Stepwise changes to a minibinder against a bacterial SRPBCC family protein

The target is a bacterial SRPBCC family protein with the sequence: MGCYNSIVIEAPAEKVWDVLRNFHDLSWARNVVTKVEIVGDKPFFEVGAKRIVNGTFYETLLSFDNHAKKFSYSIDDGPGPASKDNLFGYVGELTVFSVTDNNSSFVLWKTTWELEKNEGVAQFLNPLYKALLQDLKTYII

The starting minibinder has the sequence: SEAYERLKSELIEKFKKLKIYEPIGIEFFARAVIVANDIPISPKDFARLLPELNAELKKIEEEEEEEEENN

Predicted complex (target, then binder):
């Protein structure tokens, strides 16, 4: 089970990645994210770094690859369909790819989960991903 | 304001179906839907929308809890 969301941004991949790579900094998501709380003392690039997004999504960094411009994370708890009592085995992955033809970027947000007790997780999460990717694009242009 | 009432009604149905009753979740999802669908709404109307959503969904949650207790 999962979601697949992507966007093309007319900027070099290194510029896009420099914005996206900080797990603790979602200030680029100007219309969607109102706050990010850092949990614990791990830096943003270290596996196990934790954040709370908008006071409601509890997330942990699972992998970080600066060279590949990729990171992955879990949802440990969240609102409604993303609750720890409903959503199990979630892995989110963001990757920035260079589109060499015009020096632009393809950003892929691919998410998977093992189980949802009640249907509706994708219907809940897809608008969030789409909105966040649109905010990322608007921030960079 | 017909567009405003339509948006509010559609969001309430989505939140009810998805069992999203907490105010922080309501705000996050409403912001996301507006951005994702490029919905034109003024900051004034959005500021008005949030407490109206919270009030309606709180009533719906309470009605569902009462029905569960009575069954």
């Amino acid at each position: 089970m999962g979601c697949y969301n992507s966007i093309v941004i007319e900027a070099p991949a290194e510029k896009v990645w420099d914005v996206l790579r900080n797990f603790h900094d979602l200030s680029w998501a100007r219309n969607v994210v109102t706050k990010v709380e850092i949990v614990g003392d791990k830096p943003f690039f270290e596996v196990g770094a934790k954040r709370i997004v908008n006071g409601t999504f509890y997330e942990t960094l699972l992998s970080f690859d600066n060279h590949a411009k990729k990171f992955s994370y879990s949802i440990d708890d969240g609102p409604g369909p993303a609750s720890k009592d409903n959503l199990f085995g979630y892995v989110g992955e963001l990757t920035v790819f260079s589109v060499t033809d015009n020096n632009s970027s393809f950003v892929l947000w691919k998410t998977t989960w093992e189980l949802e007790k009640n249907e509706g997780v994708a219907q809940f999460l897809n608008p969030l991903y789409k909105a966040l990717l649109q905010d990322l694009k608007t921030y960079i242009i | 304001s017909e567009a405003y009432e339509r948006l509010k009604s559609e969001l309430i149905e989505k939140f009810k179906k998805l069992k999203i009753y907490e105010p922080i979740g309501i705000e996050f999802f409403a912001r996301a839907v507006i951005v994702a669908n490029d919905i034109p709404i003024s900051p004034k109307d959005f500021a008005r929308l949030l407490p109206e959503l919270n009030a309606e969904l709180k009533k719906i949650e309470e009605e569902e809890e009462e029905e569960e207790e009575n069954n």

All structures and changes in binding described here are computational predictions, not laboratory measurements.

The first step, Phe29→Ile in helix 2 of the binder, lowers predicted affinity. The phenylalanine lies against target Phe124 and Pro127, whereas isoleucine keeps Phe124 and trades Pro127 for Leu128, with contacts also shifting elsewhere. A branched side chain may cover this nonpolar surface less well than a flat ring. The starting design remains the template, the design on which changes are made and against which they are judged.

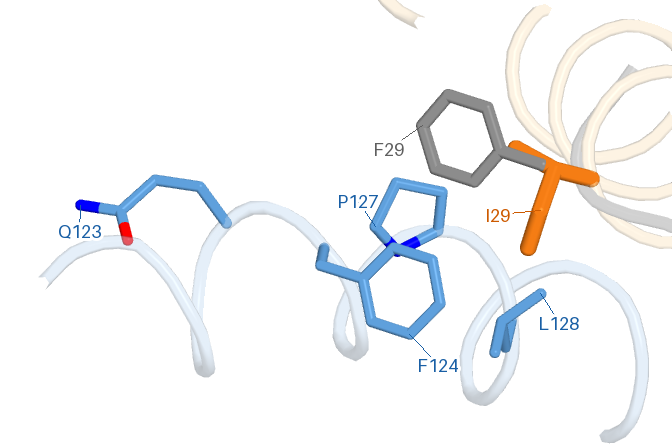
Phe29→Ile near target Phe124, Pro127 and Leu128, with the old side chain in gray, the new one in orange and target residues in blue. Here and below, any dashes link polar atoms that lie close in one sampled model; the text follows the consensus of the predictions, so the two can differ.

Ala32→Trp, a turn further along helix 2, gives a large predicted loss. The alanine methyl group rests on target Leu128, and with tryptophan the binder cannot be placed reliably. There is probably no room for a bulky ring so close to the target helix.

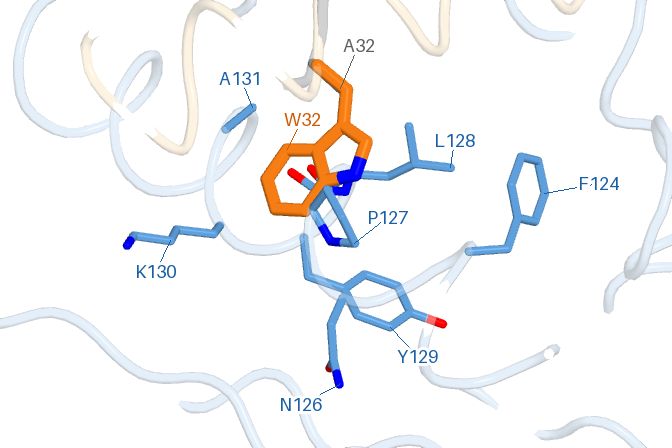
Ala32→Trp, laid onto the template's pose, near target Pro127, Leu128 and Ala131.

With Ala32→Asp, computed binding also falls sharply. No dependable complex is obtained. A charge beside target Leu128 would be costly to bury, so both results suggest that this position needs to be small and nonpolar.

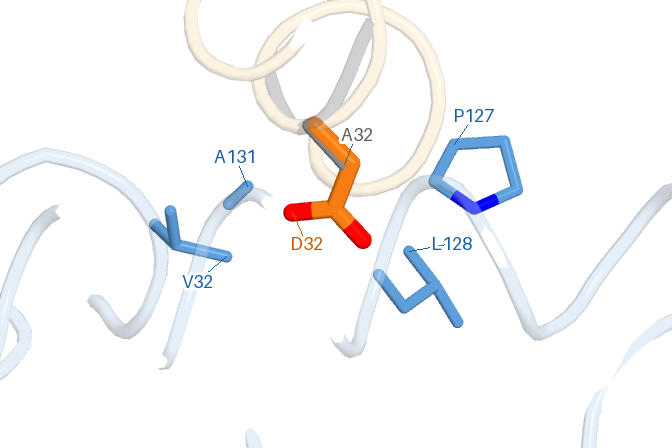
Ala32→Asp, laid onto the template's pose, near target Val32, Leu128 and Ala131.

Arg31→Ser, in the same helix, is predicted to bind far worse. The arginine only grazes target Asn31, Val32 and Thr34, yet with serine the binder's position becomes uncertain. Such faint contacts do not explain the size of the loss.

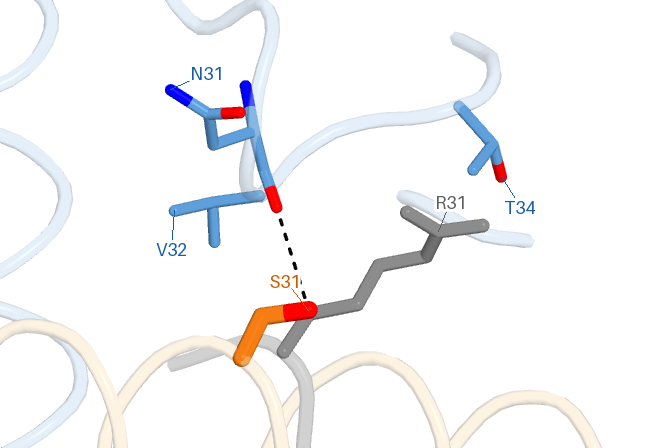
Arg31→Ser near target Asn31, Val32 and Thr34.

Glu22→Trp, in the loop between binder helices 1 and 2, greatly decreases predicted affinity. Glutamate lies against target Pro79, while the tryptophan variant has no well-defined placement. The loop may be unable to accommodate so large a ring.

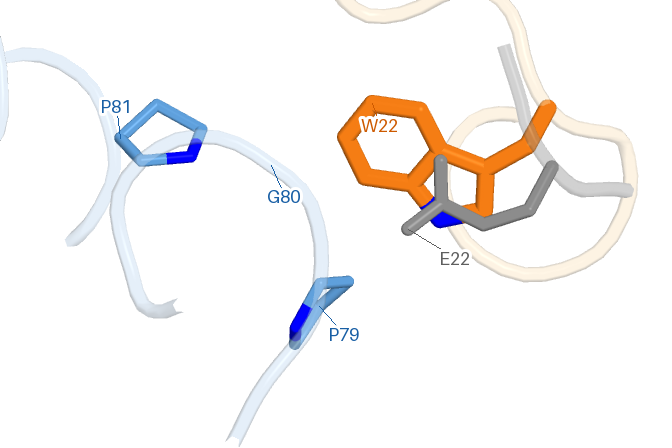
Glu22→Trp near target Pro79, Gly80 and Pro81.

The change Phe28→Asp in helix 2 causes a large predicted loss. The ring sits among target Val32, Val53, Asn54, Thr56, Phe57 and Leu128, and the aspartate variant cannot be positioned with confidence. A short, charged side chain presumably neither fills this largely nonpolar pocket nor tolerates burial in it.

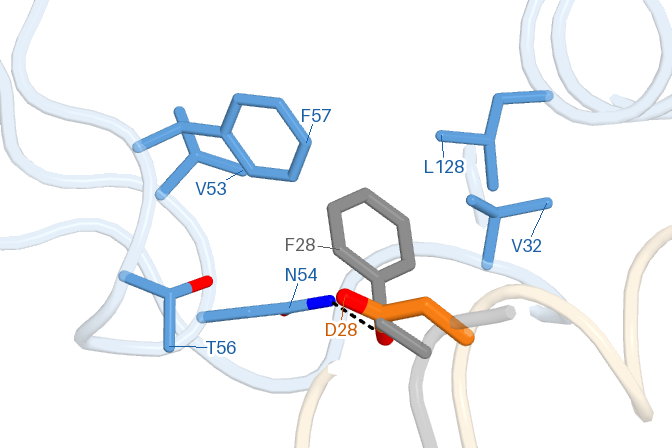
Phe28→Asp among target Val32, Val53, Phe57 and Leu128.

Ile20→Val, in the loop after binder helix 1, greatly increases predicted affinity. Isoleucine touches target Pro81 and Phe124, and valine, one carbon smaller, retains only Phe124. Trimming the side chain may relieve crowding, although the contacts alone do not account for so large a gain. This variant becomes the template.

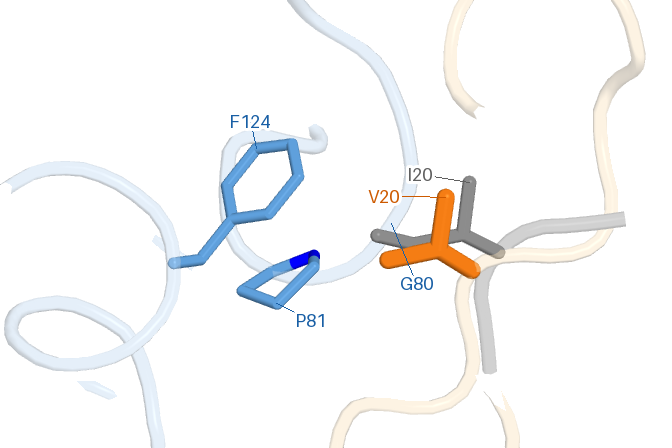
Ile20→Val near target Gly80, Pro81 and Phe124.

Leu18→Phe in helix 1 leaves computed binding about the same. The ring keeps leucine's contacts with target Pro81, Gly120 and Phe124 and adds Gln123. Binder Phe28 and Phe29 gain partners, but Phe29 leaves target Pro127, and binder Glu22 loses its contact with target Pro79 and its hydrogen bond to the Gly80 backbone. These effects may cancel, and the change is not kept.

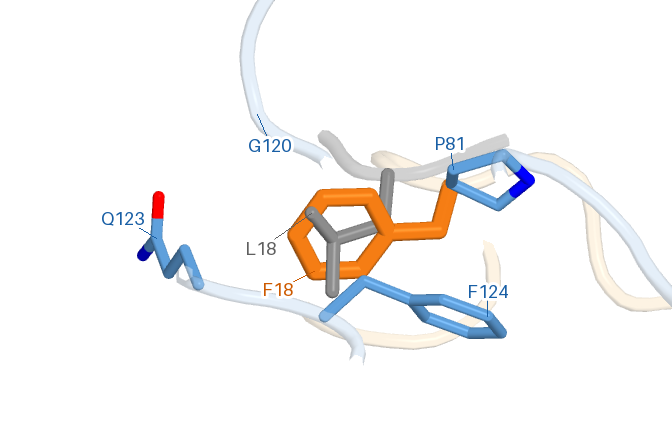
Leu18→Phe near target Pro81, Gly120, Gln123 and Phe124.

Phe29→Leu is predicted to bind worse. Leucine meets target Phe124 and Pro127 just as phenylalanine does, so no lost partner explains the result. Together with the isoleucine variant, it suggests that nonpolar character alone cannot substitute for the aromatic ring.

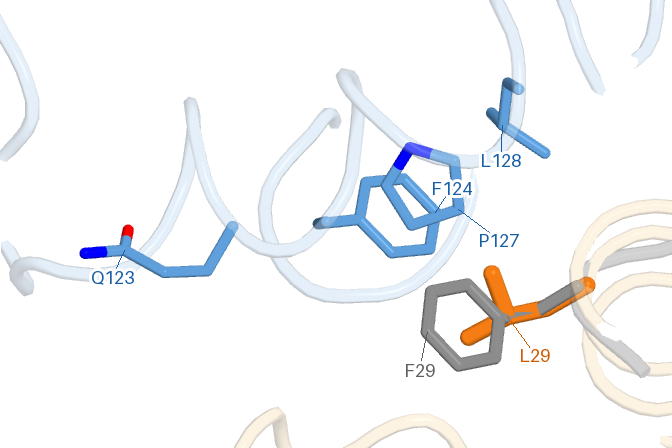
Phe29→Leu near target Phe124, Pro127 and Leu128.

Combining Glu22→Ala, Phe28→Thr and Val35→Leu sends computed binding far down. In the template, Glu22 hydrogen-bonds to the backbone of target Gly80, Phe28 fills its pocket, and Val35 in helix 2 touches target Asn31, Val32 and Ala131. The variant yields no reliable complex. Removal of the Phe28 ring is a plausible cause, but the changes are not separated.

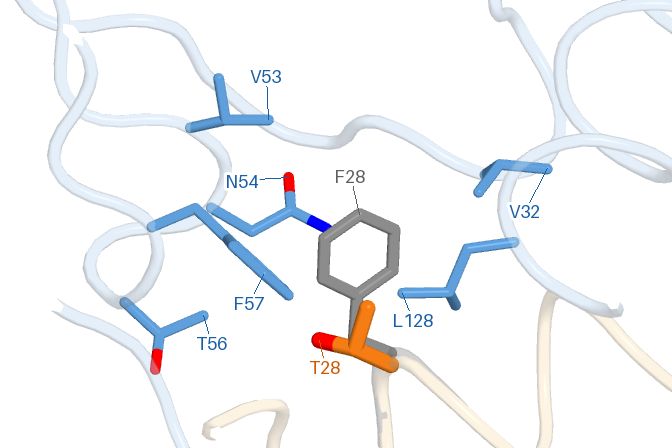
Phe28→Thr, laid onto the template's pose, among target Val32, Val53, Phe57 and Leu128.

Val20→Ser produces a large predicted loss. Valine rests on target Phe124, whereas serine only brushes it and the nearby Gly80 and Pro81. Binder position 20 thus appears to need a compact side chain that still offers a nonpolar surface to the target ring.

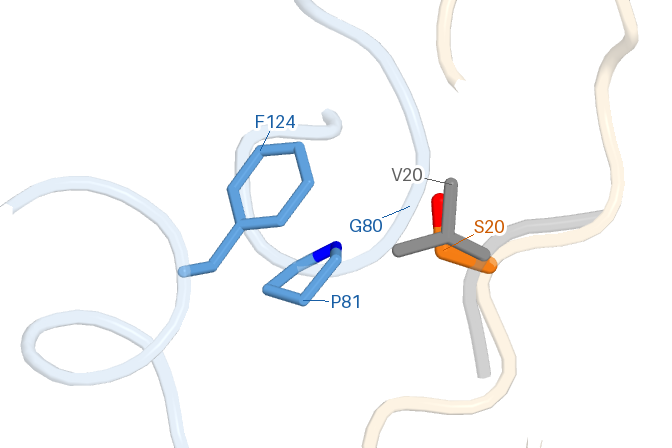
Val20→Ser near target Gly80, Pro81 and Phe124.

A step with Glu22→Asp, Phe29→Met and Val35→Leu is predicted to bind far worse. The shorter aspartate loses the hydrogen bond to target Gly80 and scarcely reaches Pro79. Methionine keeps target Phe124 and Pro127 and adds Leu128, leucine loses target Val32, and binder Ala36 parts from target Ala131. Each change preserves charge or nonpolar character, which suggests that shape matters, though none can be blamed individually.

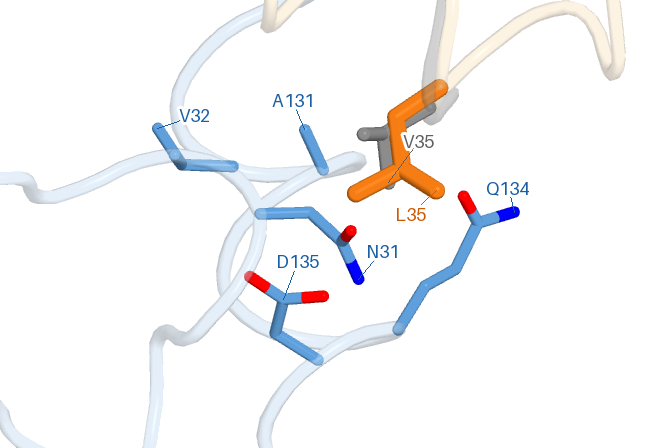
Val35→Leu near target Asn31, Val32, Ala131 and Gln134.

Together, Gly25→Ala in helix 2, Asp38→Lys in the following loop and Lys44→Glu in helix 3 give a predicted gain. Alanine settles against target Pro79, which glycine hardly reaches. Lys38 makes marginal contact with target Gln134 where aspartate had no steady partner, position 44 has none before or after, and binder Glu22 loses its hydrogen bond to target Gly80. Alanine could help by adding packing and stiffening the helix, but its contribution is not isolated. All three changes enter the template.

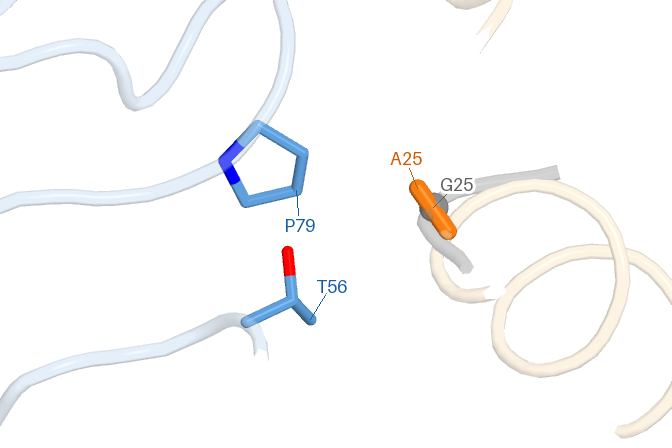
Gly25→Ala near target Thr56 and Pro79.

When Leu18→Phe is made on this template, computed binding goes up. The ring again adds target Gln123 to Pro81, Gly120 and Phe124. Binder Lys17 now hydrogen-bonds to target Gln123, binder Ile24 reaches target Gly55, and binder Phe29 exchanges target Pro127 for Phe57. The earlier neutral result may differ because that template still had the Glu22 hydrogen bond to lose, and the Lys17 bond did not form. Phe18 is carried forward.

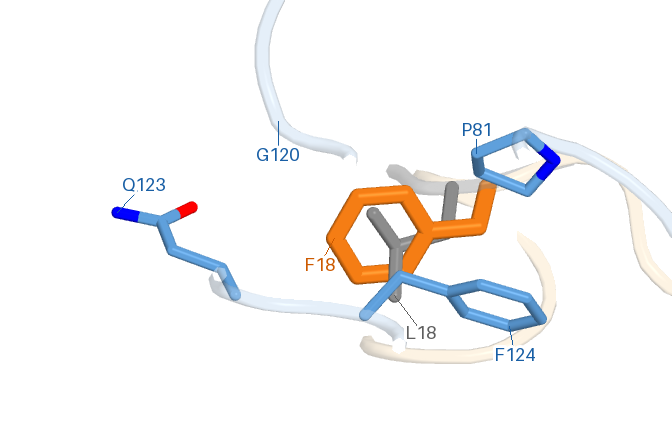
Leu18→Phe beside target Pro81, Gly120, Gln123 and Phe124.

With Phe29→Tyr, predicted affinity is essentially unchanged. Tyrosine stays on target Phe124 and Leu128 and hydrogen-bonds to the Phe124 backbone but loses Phe57, while binder Ile24 gains target Asn54. This fits a preference for an aromatic ring, with no net benefit from the hydroxyl. The template keeps phenylalanine.

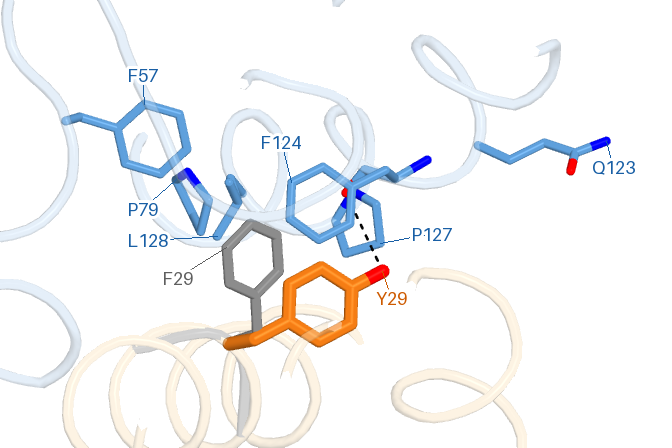
Phe29→Tyr near target Phe57, Phe124 and Leu128.

Phe28→Ile brings a steep drop in computed binding. Of the pocket around the ring, isoleucine reaches only target Asn54. Binder Ile24 also loses target Gly55 and Thr56, and binder Phe29 shifts from target Phe57 to Pro127. The full ring seems necessary both to fill the pocket and to seat its neighbours.

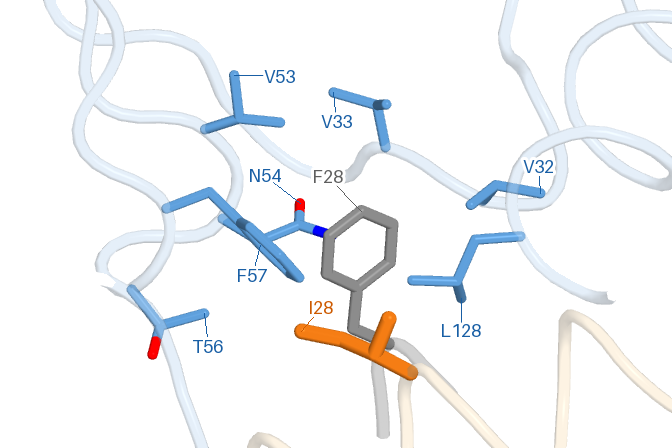
Phe28→Ile among target Val32, Val53, Asn54, Phe57 and Leu128.

The charge reversal Glu27→Lys in helix 2 decreases predicted affinity. Either side chain only skims target Thr34, but binder Arg31 loses target Val32 and Thr34, and binder Ile24 loses target Gly55, while binder Phe29 gains target Pro79. Glutamate may help orient Arg31, one helical turn away, which lysine would repel.

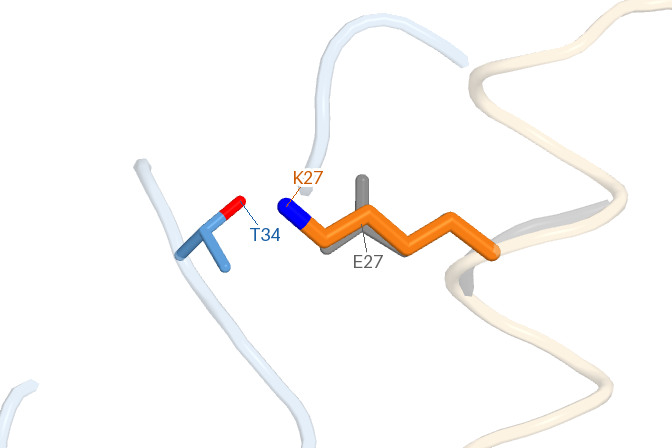
Glu27→Lys near target Thr34.

Glu27→Lys, Phe29→Lys and Arg31→Leu in combination give a large predicted loss. In the template, Phe29 lies against target Phe57, Phe124 and Leu128, and Arg31 hydrogen-bonds to the backbone of target Asn31 while touching Val32 and Thr34. The variant has no trustworthy placement. A charge in the nonpolar patch and removal of the hydrogen bond donor may both contribute, alongside the already unfavorable Lys27.

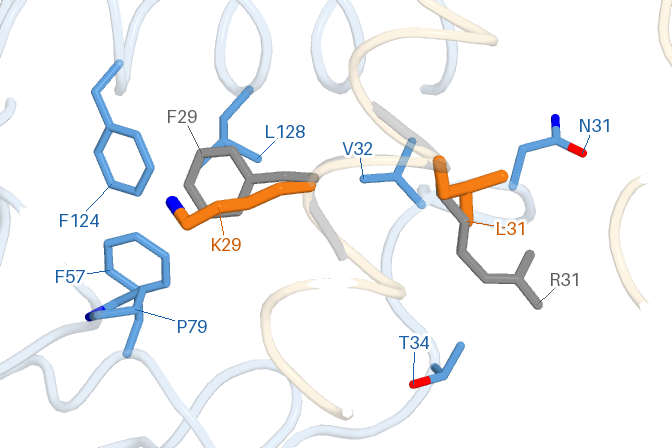
Arg31→Leu and Phe29→Lys, laid onto the template's pose, near target Asn31, Thr34, Phe57 and Phe124.

Phe18→Val is predicted to bind much worse. Valine retains target Pro81 and Phe124 but not Gly120 or Gln123. The hydrogen bonds from binder Lys17 and Arg31 disappear, as does the contact of binder Ile24 with target Gly55. Valine is probably too short to span a surface that leucine and phenylalanine both cover.

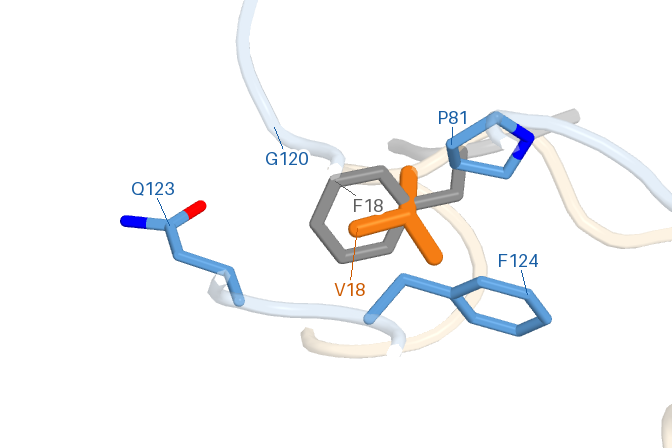
Phe18→Val near target Pro81, Gly120, Gln123 and Phe124.

The best design carries Leu18→Phe, Ile20→Val, Gly25→Ala, Asp38→Lys and Lys44→Glu. It is predicted to bind far better than the starting design, and its interface is modelled with confidence.

Its sequence is: SEAYERLKSELIEKFKKFKVYEPIAIEFFARAVIVANKIPISPEDFARLLPELNAELKKIEEEEEEEEENN

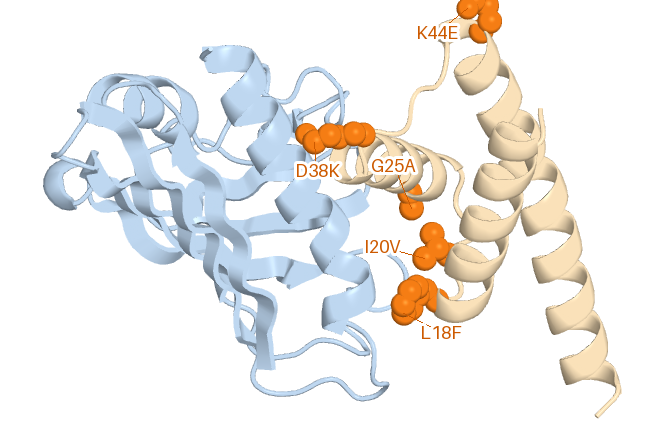
The whole final complex, with the target in pale blue, the binder in pale orange and side chains that differ from the start as orange spheres.

The predictions favor a binder that presents closely fitted nonpolar side chains to this target. Three binder rings carry the interface: Phe28 in the pocket around target Val32, Val53, Phe57 and Leu128, phenylalanine or tyrosine at 29 against target Phe124 and Leu128, and Phe18 across target Pro81, Gly120, Gln123 and Phe124, although its advantage over leucine depends on the surrounding sequence. Smaller residues are favored beside them, notably valine at 20 against target Phe124 and alanine at 32 against target Leu128. Alanine at 25, against target Pro79, is supported only as part of a combined change. Among the binder's polar residues, the predictions favor keeping Arg31, which bonds to the backbone of target Asn31, and its neighbour Glu27. They disfavor aliphatic or charged replacements for the ring at 28, isoleucine or leucine at 29, bulk or negative charge at 32, tryptophan at 22, lysine at 27, serine at 20 or 31, and a side chain as short as valine at 18.